# Shaping a minibinder against a Chlamydiifrater DUF5070 protein

The binder covers a surface made of strands, an adjoining helix and several loops, where aromatic and aliphatic side chains lie among charged ones. This surface belongs to the target, a DUF5070 domain-containing protein from Chlamydiifrater.

Target sequence, possibly a single domain: MRITIHLEQKRFFRRSGYILFEDLISEEEGLVLLKGIRKHLKDKNNDPRFSQDIYRLLPEIVALLRKRKLGQIAVELSGRSSLALVGDLFVENAQQGSFYSISSDEGSSNDVLSLSGKLQRTLKSDSADCYLVLYLNSLEHKCCGIYFSDSLPENMSFLLPGEAALCLAFSDRGSNAASPLFK

Starting minibinder, 68 residues: KKLTDKELKKIFKKLKKKYKKYPDFSPEAYKIFQEMAALAYLAAKLGNFKLAREIKKVAQEPFRVKVE

The binder meets the target with its second and third helices, the loop before helix 2 and its C-terminal tail. All structures and binding changes here are computed, and none has been checked by experiment. Each variant is made from, and compared with, the best design so far, called the working design.

## Q60I

Q60I, in binder helix 3, leaves predicted binding about the same. Gln60 rests against target Leu20, and isoleucine keeps that contact and adds Cys144, while binder Val67 loses target Ile3. The extra hydrophobic surface brings no net gain, so Gln60 stays.

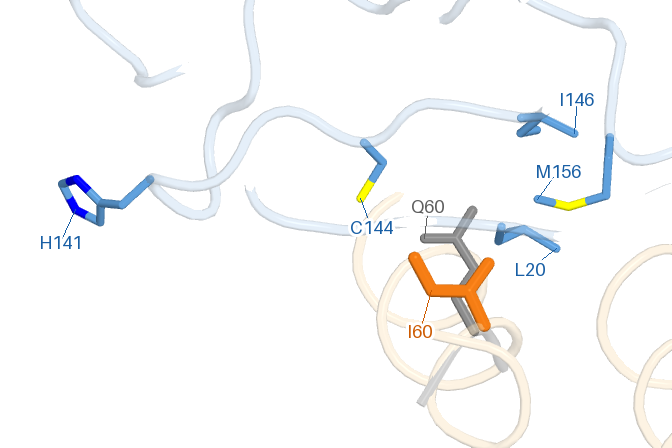
Q60I, with the old side chain in gray, the new one in orange, and target residues including Leu20, His141 and Cys144 in blue. Here and below, any dashes link polar atoms that lie close in one sampled model; the text goes by what most predictions agree on, which may be fewer bonds.

## F33A

With F33A, in helix 2, computed binding hardly moves. The ring lies against target Tyr18 and Met156, whereas alanine makes no lasting contact. The contacts do not explain why this loss is tolerated. The working design keeps Phe33.

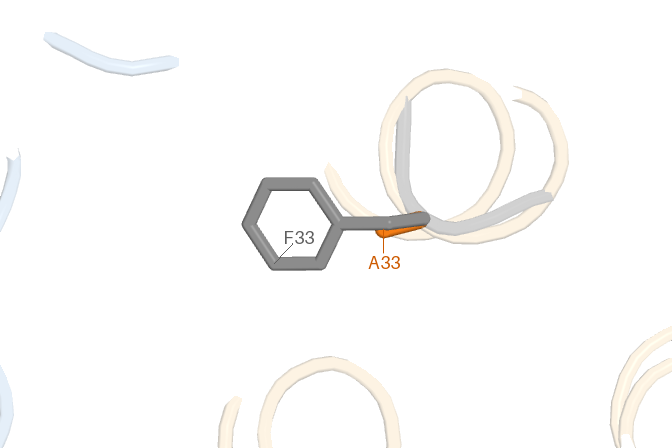
F33A, with the old binder laid onto the new pose and no target residue near enough to draw.

## A37M

Predicted affinity is higher with A37M, also in helix 2. Alanine touches target Asn155 and Met156, while methionine reaches Met156 and Phe158. Its long, flexible side chain probably fits this nonpolar patch more fully. Nearby, binder Tyr41 gains a hydrogen bond to target Glu154. A37M is carried forward.

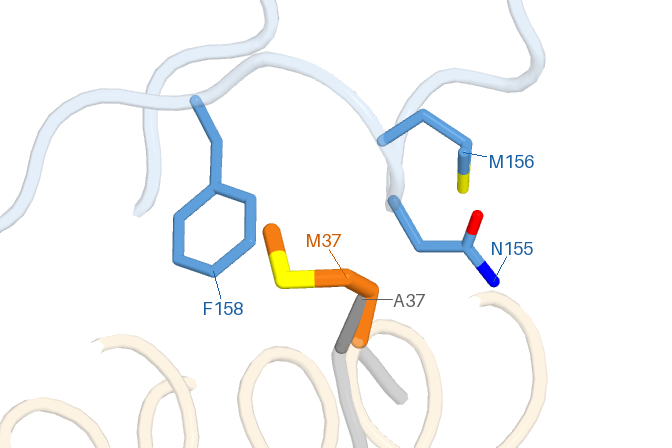
A37M beside target Asn155, Met156 and Phe158.

## A52I/Q60E

The helix 3 pair A52I/Q60E is expected to give a far weaker binder. Beforehand, Ala52 sits against target Leu160 and Gln60 against Leu20. The variant cannot be placed reliably on the target, and this result alone cannot separate added bulk from added charge. The pair is dropped.

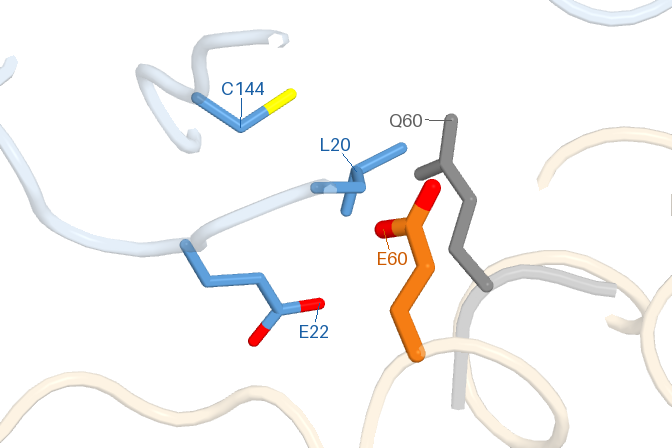
Q60E in the A52I/Q60E variant, with target Leu20, Glu22 and Cys144.

## Q60E

Q60E alone makes predicted binding much stronger. Glutamate preserves the contact with target Leu20 and adds a hydrogen bond to His141, although binder Met37 loses target Phe158. A carboxylate is a good partner for histidine, which plausibly explains the gain. The previous loss now points to A52I, at least alongside Glu60, perhaps because isoleucine crowds target Leu160. Q60E joins the working design.

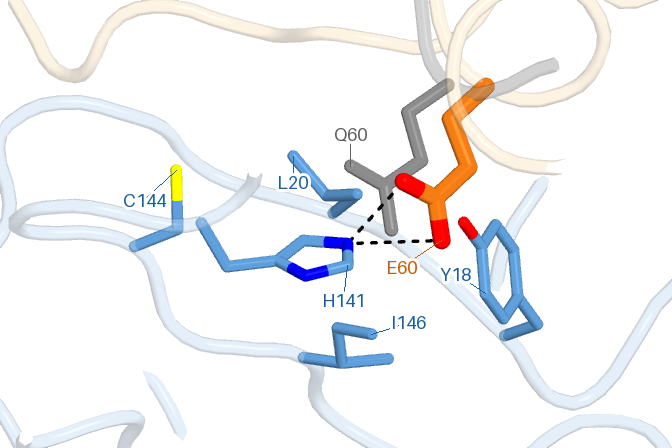
Q60E among target Tyr18, Leu20, His141, Cys144 and Ile146.

## F63E

Computed binding goes down with F63E, in the tail. Phenylalanine leans on target Phe12, while glutamate instead touches Leu20 and hydrogen-bonds to Tyr18. Binder Glu60 also loses target His141, and binder Arg53 loses target Glu140. The new hydrogen bond apparently cannot repay these losses, and Phe63 stays.

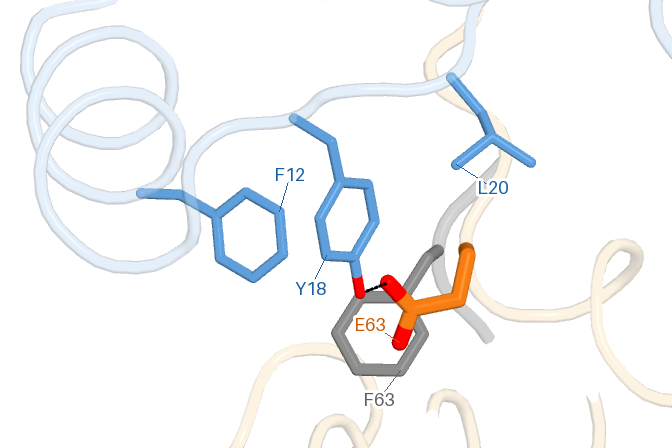
F63E with target Phe12, Tyr18 and Leu20.

## E60K/F63V

E60K/F63V lowers predicted affinity sharply. It reverses the charge beside target His141 and removes the ring beside target Phe12. Either change could matter, but no dependable model of the complex emerges to show new contacts. Neither is kept.

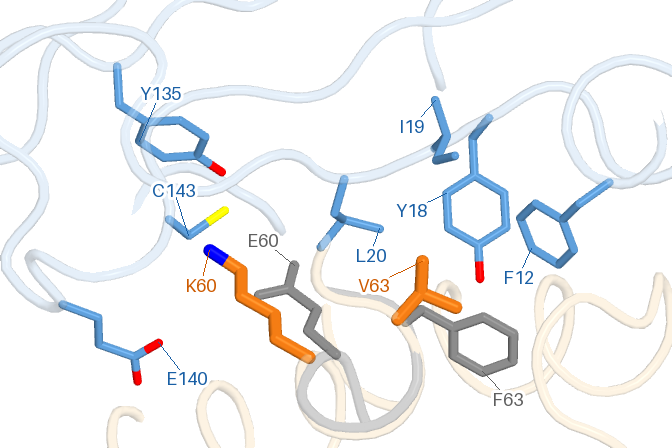
E60K/F63V with target residues including Phe12, Leu20, Tyr135 and Glu140.

## F49I/E60L

Predicted binding is far weaker for F49I/E60L, both in helix 3. Ile49 retains target Pro161 and adds Asp111, while Leu60 retains Leu20 but loses His141. The binder also shifts, taking its Phe25 and Phe63 off target Phe12 and forming other contacts. The missing histidine hydrogen bond is a likely contributor, though the mutations are not separated. The working design is unchanged.

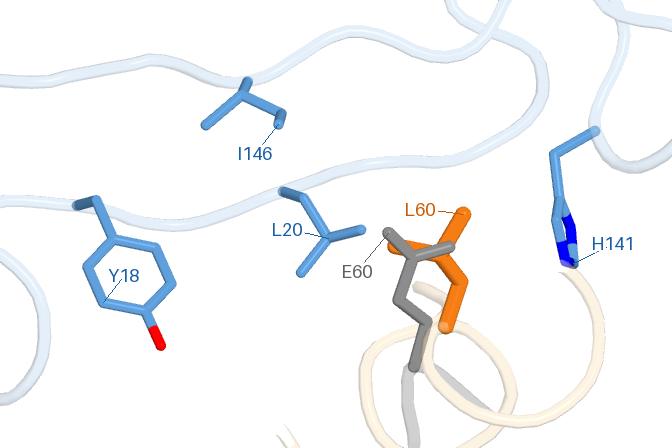
E60L in the F49I/E60L variant, with target Tyr18, Leu20, His141 and Ile146.

## F49N

F49N has little effect on predicted affinity. Asparagine touches target Pro161 as phenylalanine does, suggesting that this contact needs no aromatic ring. Binder Arg64 loses its packing against target Glu22 at no evident cost. The mutation is not adopted.

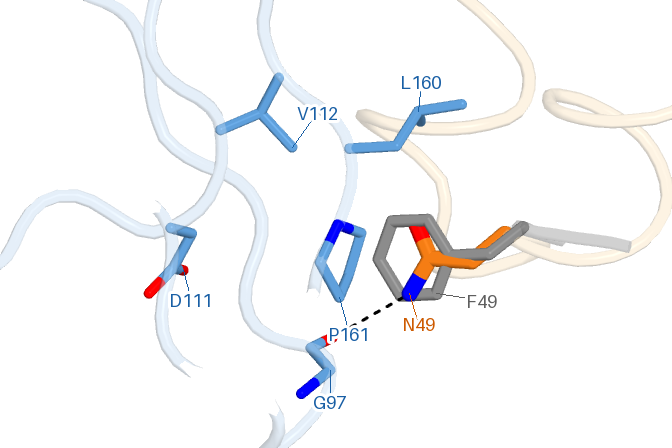
F49N near target Asp111, Val112, Leu160 and Pro161.

## Y41E/N48L

Computed binding falls steeply with Y41E/N48L. In helix 2, Glu41 still touches target Asn155 and Phe158 but loses tyrosine's hydrogen bond and packing with Glu154. Binder loop position 48 has no persistent target contact before or after. Replacing a ring with a negative charge near Glu154 is a plausible cause, although an effect of Leu48 cannot be excluded. Both are discarded.

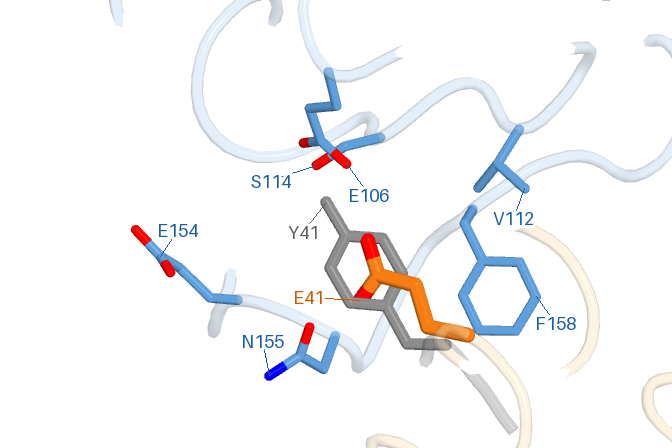
Y41E in the Y41E/N48L variant, with target Val112, Glu154, Asn155 and Phe158.

## F63P

F63P is expected to make a much weaker binder. The ring that meets target Phe12 is gone, and the variant's position on the target is uncertain. Proline also restricts the backbone and lacks an amide hydrogen, so it may hinder the tail from lying along the target strand. Phe63 is retained.

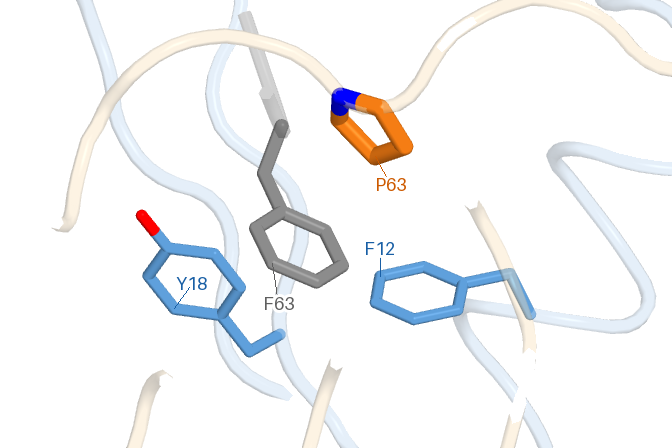
F63P laid onto the earlier design's pose, beside target Phe12 and Tyr18.

## F49Y

Predicted binding stays level with F49Y. Tyrosine keeps the contact with target Pro161, and its hydroxyl finds no hydrogen-bond partner on the target. As with asparagine, binder Arg64 loses its packing against target Glu22. Position 49 appears tolerant, and phenylalanine remains.

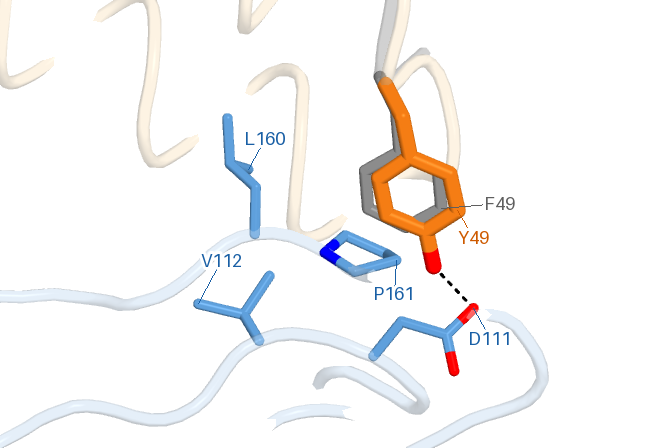
F49Y with target Asp111, Val112, Leu160 and Pro161.

## S26T/V67K

S26T/V67K raises predicted affinity. In the tail, Val67 lies against target Ile3, Phe21 and Ile73, whereas lysine meets Met1 and uses its backbone to hydrogen-bond with Glu22. In the loop before helix 2, Ser26 has no stable contact and threonine only grazes target Phe12. Its neighbours gain, however: binder Phe25 meets target Gln9 and Ile19, and binder Pro27 meets target Arg15. Better seating of either region could be responsible, and both mutations are carried forward.

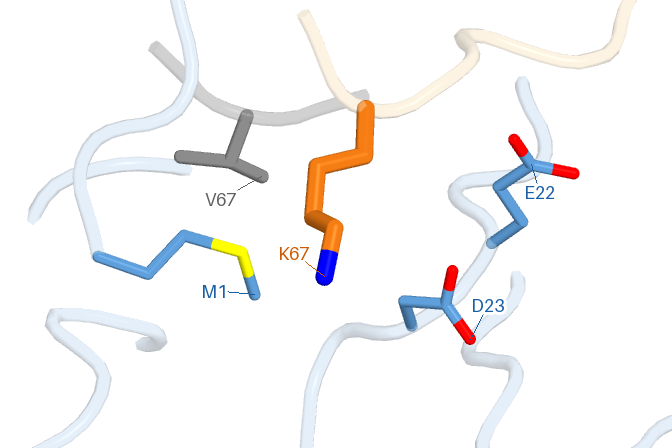
V67K in the S26T/V67K variant, with the old binder laid onto the new pose near target Met1, Glu22 and Asp23.

## Y41F/F63V

With Y41F/F63V, predicted binding is much weaker. Phe41 trades target Val112 for Phe99 and, lacking a hydroxyl, loses the hydrogen bond to Glu154. Val63 keeps target Phe12 and the backbone hydrogen bond that Phe63 now makes with Leu20, but loses Tyr18. Binder Tyr30 also loses its hydrogen bond to the backbone of target Ser16. These losses may add up, with each mutation's share unknown. The pair is set aside.

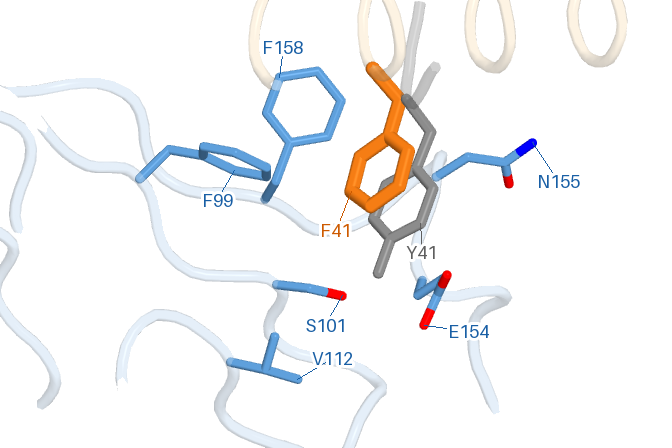
Y41F in the Y41F/F63V variant, with target Phe99, Val112, Glu154 and Phe158.

## Y30F/F63V

Y30F/F63V sends computed binding down. In helix 2, Tyr30 touches target Phe12, Ser16, Tyr18 and Met156 and hydrogen-bonds to the Ser16 backbone. Phenylalanine keeps only Phe12, suggesting that the hydroxyl holds the ring in place. Val63 meanwhile touches Leu20 but loses Phe12, Tyr18 and the backbone hydrogen bond. Either mutation could account for the decline, and neither is kept.

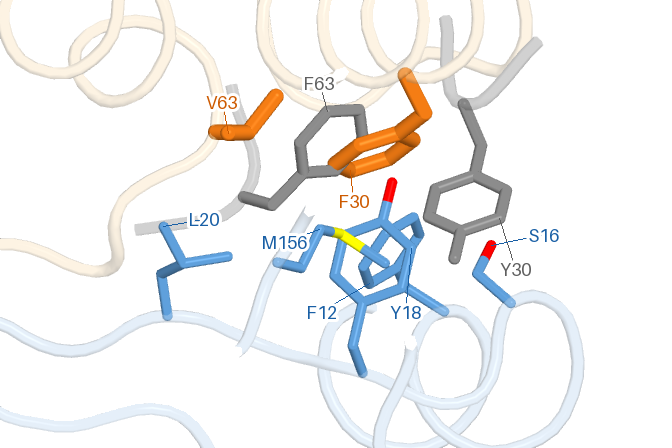
Y30F/F63V with target Phe12, Ser16, Tyr18, Leu20 and Met156.

## F63L

Predicted affinity is lower with F63L. Leucine still reaches target Phe12 but loses Tyr18 and the backbone hydrogen bond with Leu20. Further along the tail, Glu68 loses its hydrogen bond to target His6. Hydrophobicity alone seems insufficient here, and a broad, flat ring may better seat the tail against the target's aromatics. Phe63 stays.

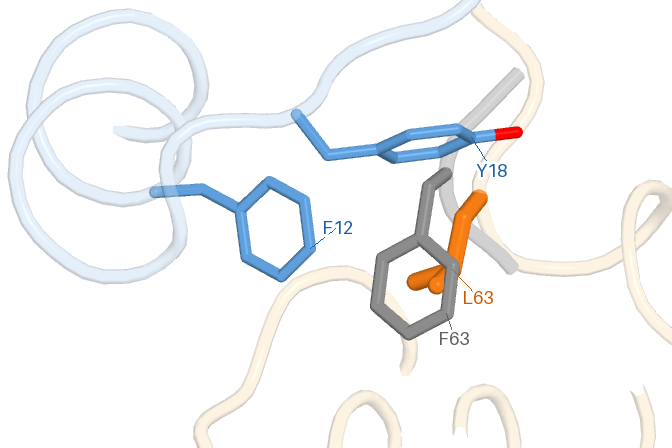
F63L beside target Phe12 and Tyr18.

## The final design and what this target wants

The best design overall carries S26T/A37M/Q60E/V67K. It is expected to be a far stronger binder than the starting design, and its interface is modelled with confidence.

Final sequence: KKLTDKELKKIFKKLKKKYKKYPDFTPEAYKIFQEMMALAYLAAKLGNFKLAREIKKVAEEPFRVKKE

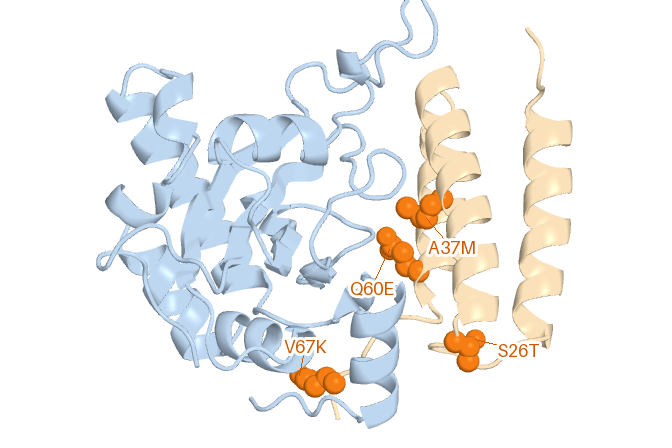
The final complex, with the target in pale blue, the binder in pale orange and side chains that differ from the start as orange spheres.

The predictions most clearly favor glutamate at binder position 60, beside target Leu20 and His141, methionine at 37, against the Met156 patch, and phenylalanine at 63, against Phe12 and Tyr18. They also support binder tyrosines at 30 and 41, hydrogen-bonded to target Ser16 and Glu154, though that evidence comes from paired mutations. Binder Thr26 and Lys67 are favored together, in a model where the tail pairs its backbone with target Leu20 and Glu22.

Binder position 33 tolerates alanine, and 49 tolerates asparagine or tyrosine, without predicted gain. The predictions argue against glutamate, leucine and especially proline at 63, and against isoleucine at 52 alongside Glu60. They also disfavor every tested pair that replaces binder Tyr30, Tyr41, Glu60 or Phe63.